Client: The target is the lichenan-specific phosphotransferase enzyme IIB component from Lactobacillales: MTKTIILACVGGLTTSMLVERINEVIHRDQLDYSFYSIGITGMNNLKNIDVLLLSPQLAYLEEKAKASLQVPVAVISDEDFELMRGEEVLRQAEVLMD

The starting nanobody is: EVQLVESGGGVVQPGGSLRLSCAASGFTISRHFMYWYRQAAGIERELIASILRRGNTEYVDSVKGRFTISRDNSENTMYLQMNSLRAEDTGLYYCATRASIGGERRYVWGQGTLVTVSS

Predicted structure:
Amino acid sequence: MTKTIILACVGGLTTSMLVERINEVIHRDQLDYSFYSIGITGMNNLKNIDVLLLSPQLAYLEEKAKASLQVPVAVISDEDFELMRGEEVLRQAEVLMD
Amino acid sequence: EVQLVESGGGVVQPGGSLRLSCAASGFTISRHFMYWYRQAAGIERELIASILRRGNTEYVDSVKGRFTISRDNSENTMYLQMNSLRAEDTGLYYCATRASIGGERRYVWGQGTLVTVSS
Repeated sequence: MTKTIILACVGGLTTSMLVERINEVIHRDQLDYSFYSIGITGMNNLKNIDVLLLSPQLAYLEEKAKASLQVPVAVISDEDFELMRGEEVLRQAEVLMD
Repeated sequence: EVQLVESGGGVVQPGGSLRLSCAASGFTISRHFMYWYRQAAGIERELIASILRRGNTEYVDSVKGRFTISRDNSENTMYLQMNSLRAEDTGLYYCATRASIGGERRYVWGQGTLVTVSS
């Protein structure tokens, strides 16, 4: 069954490149994931997801998201975000879904 | 002691400009992600802009193209240039960072500076 991974983020070059790298890893390794990035307003309507990752700028929303969702929620480290470590971010999601 | 102090808020007319400052002490701002948030009456605090350690910037859609975050590392000070201000930009503006305090990543907030855009 396909797992759904959501990244909540803001807009900018770093975010765009990280998202691109995650998609590249999913395609390269033929992983059976649905991956979506959303903005803050998209967090209000999350359904049928397996894991939520928050970019570091959104750490202030972590507790609210954990309280309202029945799935794992975690914040991407500053380093993985800034260095656009798509493989590390995807691995973080995989560990949380395990 | 880690401290953030905002200044530069005031009353402006719609379409006007303001420049906010965030003076940091007790740490080096270029070693942290730095943020601006705002809080309007009756609304939760919301992120508006960030500047990363290497200088890349990110903005929420509502301020993109109107606000510019920047910093001066020699002054250990972050700025928010706000142009084309609108009534809905009225609120208390905070600068913030995250630091390890007691083994936990926690927000450090300034006291806020008030921006009022008269309608």

Consultant: Every structure and change in binding here is a prediction, not a measurement.

Client: Before I order lysine in place of binder Arg105, numbering sequentially along each chain, tell me: does it hurt binding?

Consultant: No, it's predicted to be essentially neutral. Lysine keeps this CDR3 position's salt bridge to target Asp78, so either positive side chain seems to serve. Contacts with target Gln57 and Val10 thin out elsewhere. The starting sequence remains the working design.

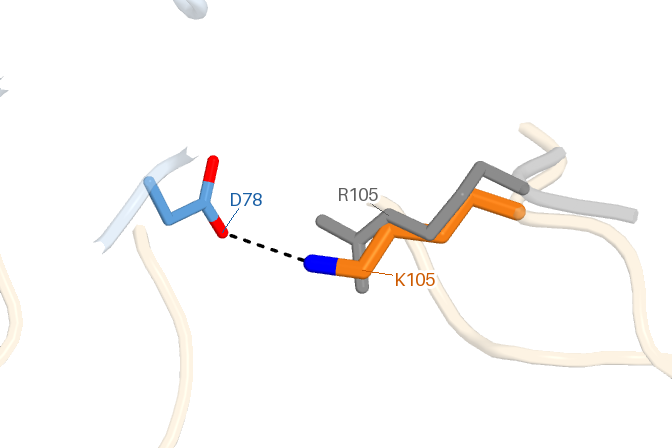
Lysine (orange) in place of binder Arg105 (gray), with target Asp78 (blue). Dashes in these pictures mark polar contacts in a single prediction; the discussion ignores those that don't recur across predictions.

Client: Gain, loss or no change from leucine in place of Phe33 and asparagine in place of Arg53?

Consultant: A large predicted loss. Phe33 in CDR1 nestles against target Pro56, Asp78, Phe81 and Glu82, while Arg53 in CDR2 pairs with target Glu79 and Glu82. Lacking both ring and charge, the mutant can't be placed reliably on the target.

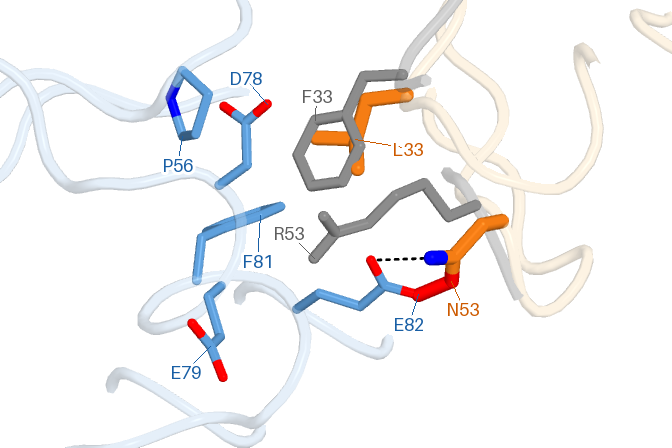
Leucine and asparagine in place of binder Phe33 and Arg53, with target Pro56, Asp78, Glu79, Phe81 and Glu82.

Client: Would threonine in place of Leu52, with proline in place of Ala99, hurt the binder's grip?

Consultant: No, it's expected to improve it, and both join the working design. Leu52 in CDR2 lies against target Thr14, Phe81 and Glu82; the smaller threonine hydrogen-bonds to Glu82, which may suit this acidic patch, although some contacts elsewhere go. Binder position 99 makes no lasting contact either way, but proline could stiffen CDR3. Neither mutation can take sole credit.

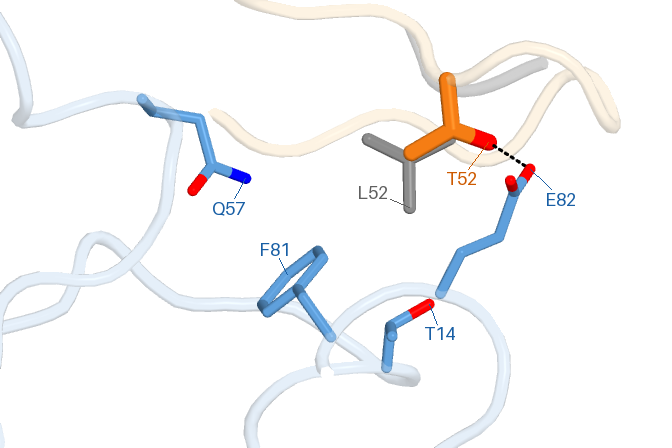
Threonine in place of binder Leu52, with target Thr14, Gln57, Phe81 and Glu82.

Client: What's the verdict on asparagine in place of Phe33 and lysine in place of Arg53?

Consultant: Unfavourable, with much weaker predicted binding and no trustworthy bound structure. Lysine preserves the charge facing target Glu79 and Glu82, but that isn't enough here. The missing ring, arginine's broader hydrogen bonding or both may matter.

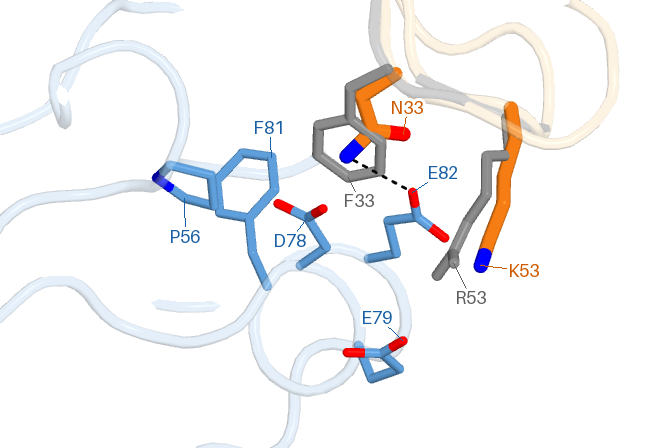
Asparagine and lysine in place of binder Phe33 and Arg53, with target Pro56, Asp78, Glu79, Phe81 and Glu82.

Client: If the working design acquires valine in place of Ile101, which way does binding move?

Consultant: Probably nowhere; the prediction stays flat. Neither side chain engages the target consistently from this CDR3 position. Added contacts elsewhere, with target Val10, Gly11 and Gln57, bring no clear benefit, so isoleucine stays.

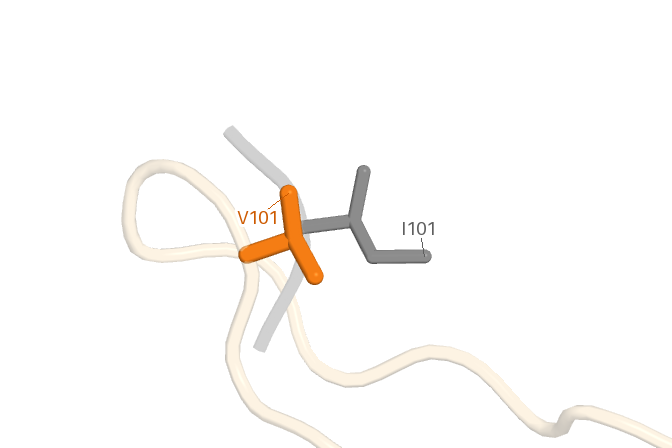
Valine in place of binder Ile101, with no target residue near enough to draw.

Client: With only asparagine in place of Arg53, does the binder become less sticky?

Consultant: Yes, less sticky, as modelled. The salt bridges to target Glu79 and Glu82 vanish, and the short, neutral asparagine only grazes Glu82. The loss is milder than when leucine also replaces Phe33, hinting that the ring matters too, though the working design has since changed.

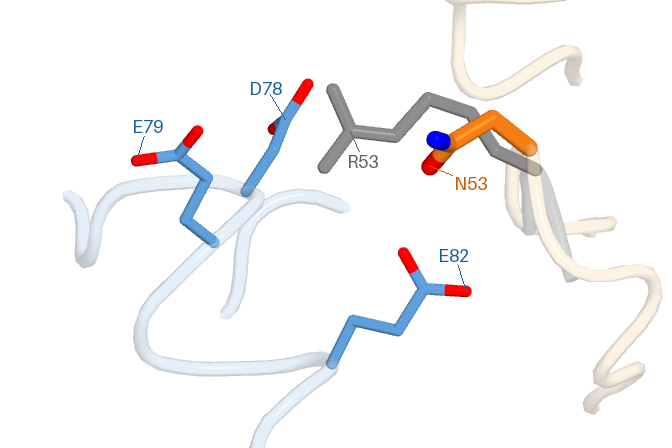
Asparagine in place of binder Arg53, with target Asp78, Glu79 and Glu82.

Client: Before I order leucine in place of Arg54 with alanine in place of Pro99, does that hurt binding?

Consultant: Yes, predicted binding suffers. In CDR2, leucine still rests against target Glu82, but the backbone hydrogen bond to it goes. The restored alanine, like proline, has no regular target partner. The cost could lie in that bond or in a looser CDR3.

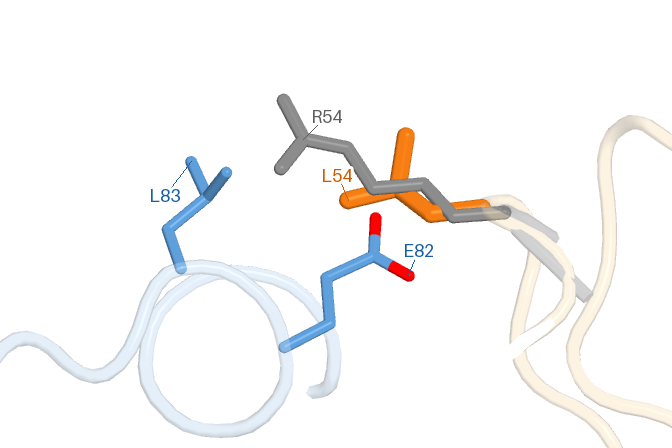
Leucine in place of binder Arg54, with target Glu82 and Leu83.

Client: Gain, loss or no change from methionine in place of both Glu58 and Tyr107?

Consultant: A large computed loss. Glu58 in CDR2 hydrogen-bonds to the target's backbone at Gly11 and Thr15, and to its Thr15 and Gln57 side chains. Methionine offers only nonpolar contact with target Val10 and Phe81. In CDR3, Tyr107's packing and hydrogen bond with target Tyr60 also disappear, so either site could be responsible.

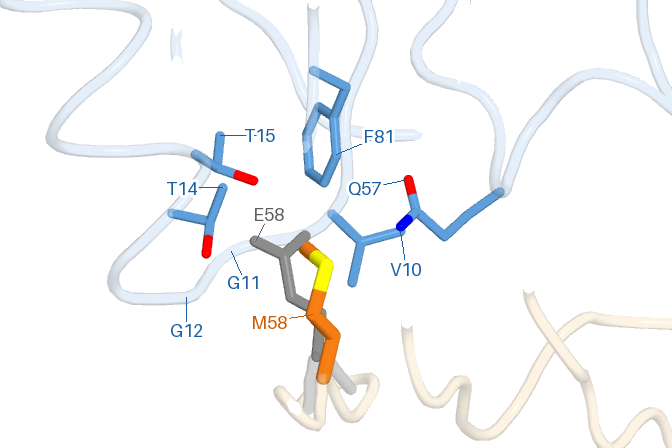
Methionine in place of binder Glu58, with target Val10, Gly11, Thr15, Gln57 and Phe81.

Client: Would tyrosine in place of Glu58, with arginine in place of Ser100, hurt the grip?

Consultant: Yes, it's predicted to weaken binding greatly, leaving no dependable bound arrangement. Ser100 in CDR3 has no stable contact to lose. I suspect bulky tyrosine fits poorly where the carboxylate meets target Gly11 and Thr15, though the arginine may contribute.

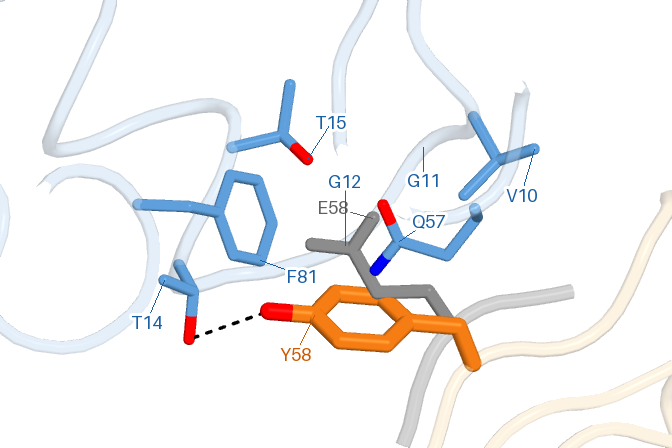
Tyrosine in place of binder Glu58, with target Gly11, Gly12, Thr15 and Gln57.

Client: What's the verdict on asparagine in place of both Phe33 and Arg105?

Consultant: Strongly unfavourable in the prediction. The ring's broad contact shrinks to target Asp78 alone, and binder position 105 loses its salt bridge to that residue. Binder Thr52 and Arg53 also shed bonds to target Glu82 and Glu79, suggesting the whole patch loosens despite new hydrogen bonds elsewhere.

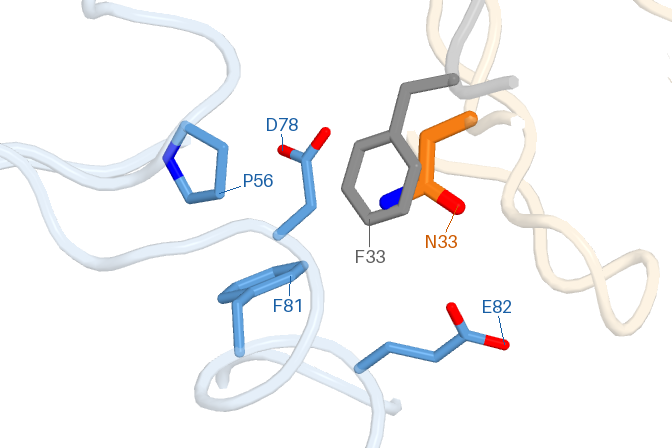
Asparagine in place of binder Phe33, with target Pro56, Asp78, Phe81 and Glu82.

Client: Suppose the working design takes isoleucine in place of Arg98. Which way does binding move?

Consultant: Downward, by the prediction. Arg98 in CDR3 leans on target Ala59, whereas isoleucine merely brushes Ala59 and Pro56. No salt bridge to the target is involved, so arginine's reach may be what counts.

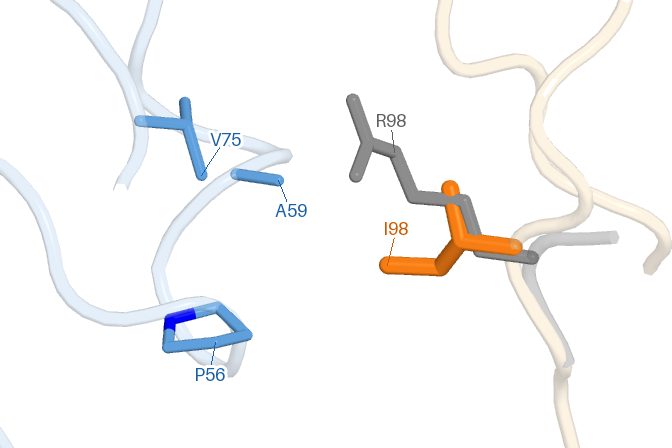
Isoleucine in place of binder Arg98, with target Pro56, Ala59 and Val75.

Client: With arginine in place of both Glu58 and Tyr59, does the binder become less sticky?

Consultant: Yes, far less in the model, which finds no convincing way to seat it. Binder Tyr59 only skims target Val10 and Gly11, so the likelier cause is reversing Glu58's charge beside backbone amides that favour a hydrogen-bond acceptor.

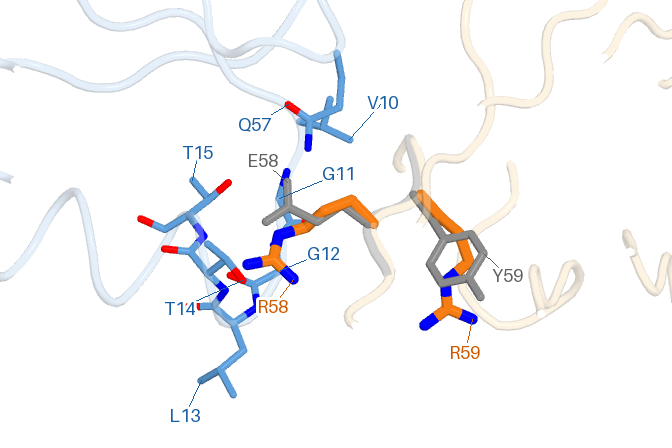
Arginines in place of binder Glu58 and Tyr59, overlaid on the earlier design's pose, with target Val10 through Thr15 and Gln57.

Client: Before isoleucine in place of Arg98 and tyrosine in place of Arg105 go on the order sheet, does the pair hurt binding?

Consultant: Yes, predicted binding suffers badly, and the mutant's placement is uncertain. The isoleucine alone costs less, so tyrosine appears to add harm, plausibly by removing the salt bridge to target Asp78 that lysine preserves.

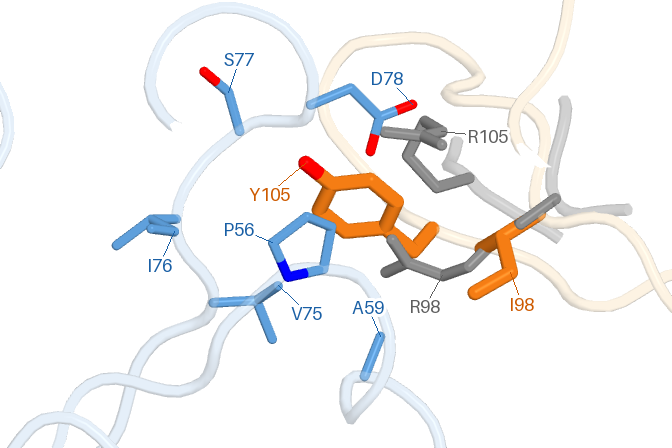
Isoleucine and tyrosine in place of binder Arg98 and Arg105, with target Pro56, Ala59, Val75 and Asp78.

Client: Gain, loss or no change from glutamate in place of Arg31 and leucine in place of Arg54?

Consultant: A predicted gain, and both enter the working design. The contacts don't explain it: position 31 in CDR1 has no persistent partner, leucine stays against target Glu82, and binder positions 52 and 54 lose hydrogen bonds to that residue. Since the same leucine appears in a weaker mutant, the accompanying mutation seems to matter.

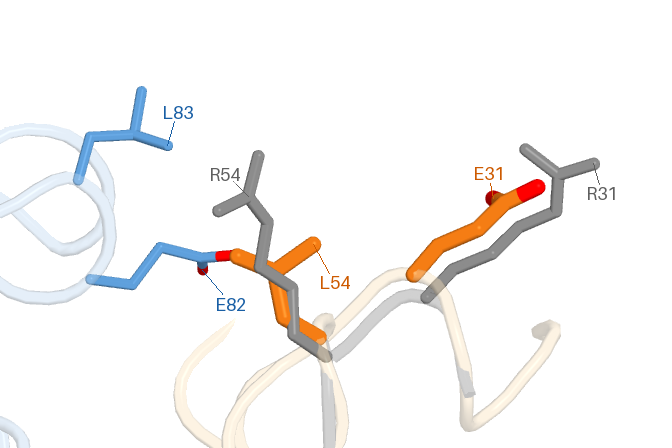
Glutamate and leucine in place of binder Arg31 and Arg54, with target Glu82 and Leu83.

Client: Would histidine in place of Arg53, with phenylalanine in place of Glu58, hurt the grip?

Consultant: Yes, binding is expected to weaken sharply, with no well-defined complex. The mutant gives up both the arginine bridging target Glu79 and Glu82 and the carboxylate bonding to target Thr15 and Gln57. Neither ring is likely to replace that chemistry.

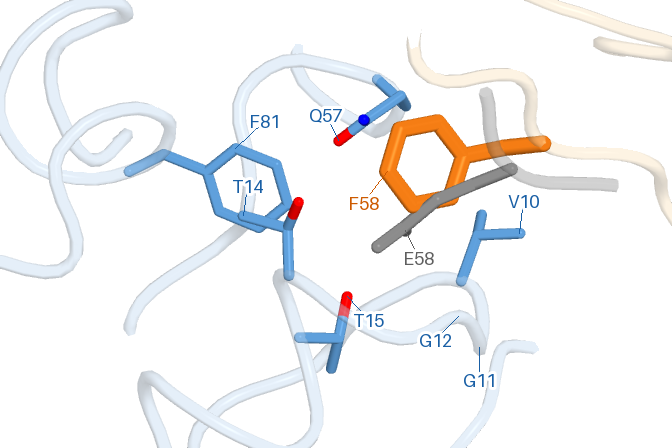
Phenylalanine in place of binder Glu58, with target Gly11, Gly12, Thr15 and Gln57.

Client: What's the verdict on asparagine in place of Tyr35?

Consultant: Favourable: predicted binding improves, and the working design adopts it. Tyr35 in CDR1 presses against target Gln57, which asparagine hardly reaches. Binder Ser50 and Glu58 lose hydrogen bonds to Gln57, but Phe33 now meets it, and binder Glu58 and Tyr59 bond to the backbone of target Gly11. Less bulk may let the surfaces settle together.

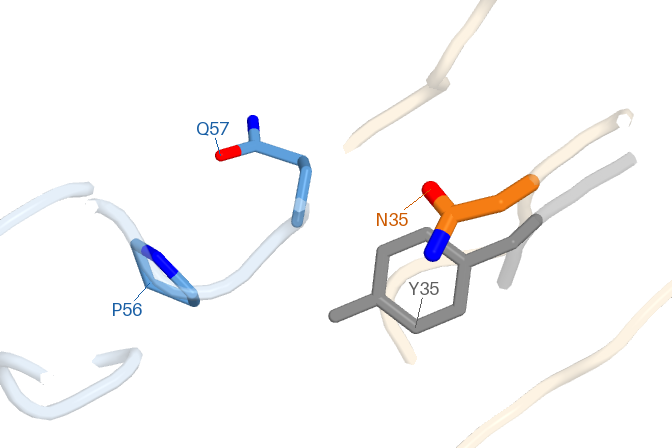
Asparagine in place of binder Tyr35, with target Pro56 and Gln57.

Client: If it then acquires phenylalanine in place of Asn35 and arginine in place of Glu58, where does binding go?

Consultant: Steeply downward, the prediction says. Phenylalanine meets target Pro56 and Gln57, while binder Phe33 and Ser50 lose touch with Gln57. Arginine bonds to target Gly11 and Thr14 but lacks glutamate's close fit and bonds to Thr15. Both renewed bulk and reversed charge may hurt.

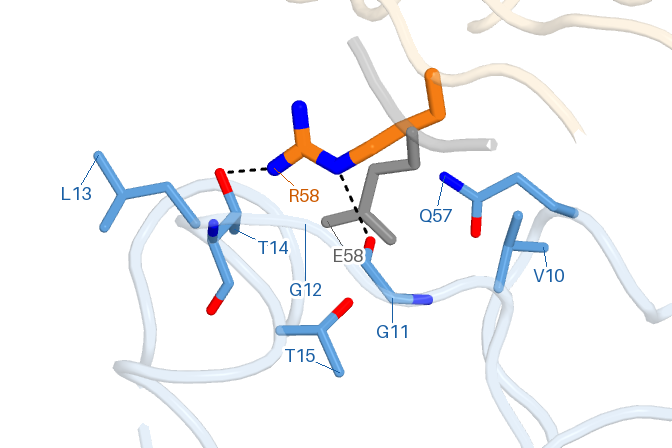
Arginine in place of binder Glu58, with target Val10 through Thr15 and Gln57.

Client: With phenylalanine in place of Leu54, does the binder become less sticky?

Consultant: No, about equally sticky, as computed. In this background both residues lie against target Glu82 and bond to it through the backbone. The ring also reaches target Leu83, while binder Glu58 loses its bond to target Gly11, perhaps an even trade. Leucine stays.

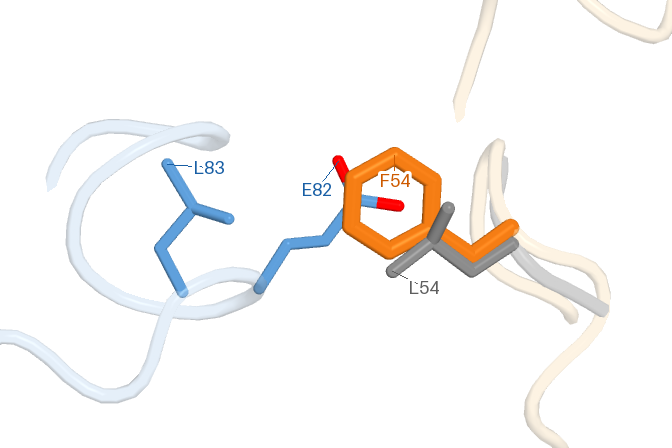
Phenylalanine in place of binder Leu54, with target Glu82 and Leu83.

Client: Which design comes out best overall?

Consultant: The one carrying Glu31, Asn35, Thr52, Leu54 and Pro99. Its interface is confidently modelled, and it's predicted to bind far better than the start: EVQLVESGGGVVQPGGSLRLSCAASGFTISEHFMNWYRQAAGIERELIASITRLGNTEYVDSVKGRFTISRDNSENTMYLQMNSLRAEDTGLYYCATRPSIGGERRYVWGQGTLVTVSS

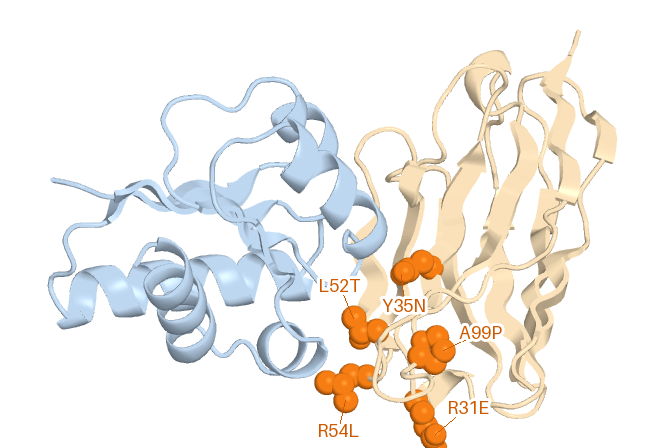
The final complex, with the target pale blue, the binder pale orange and the mutated side chains as orange spheres.

Client: So what does this target want from a binder?

Consultant: The predictions favour glutamate at binder position 58, accepting hydrogen bonds from the target's Gly11 to Thr15 stretch, and phenylalanine at 33, against target Pro56 and Phe81. Every mutant replacing either fares far worse, though each carries a second mutation. The target's acidic helix favours positive partners: arginine at binder position 53 for Glu79 and Glu82, and arginine or lysine at 105 for Asp78.

Binder Arg98 and Tyr107 cover target Ala59 and Tyr60. In the framework, Tyr37 and Leu47 also meet target Tyr60, and Glu44 pairs with target Lys64, though no mutant probes those three. Binder position 35 prefers small, polar asparagine to tyrosine, while 54 accepts leucine or phenylalanine. Thr52 with Pro99, and Glu31 with Leu54, are supported only as pairs.

On the binder, the predictions argue against nonpolar, aromatic or positive side chains at 58, losing the ring at 33, neutralising 53 or 105, and shortening Arg98 to isoleucine.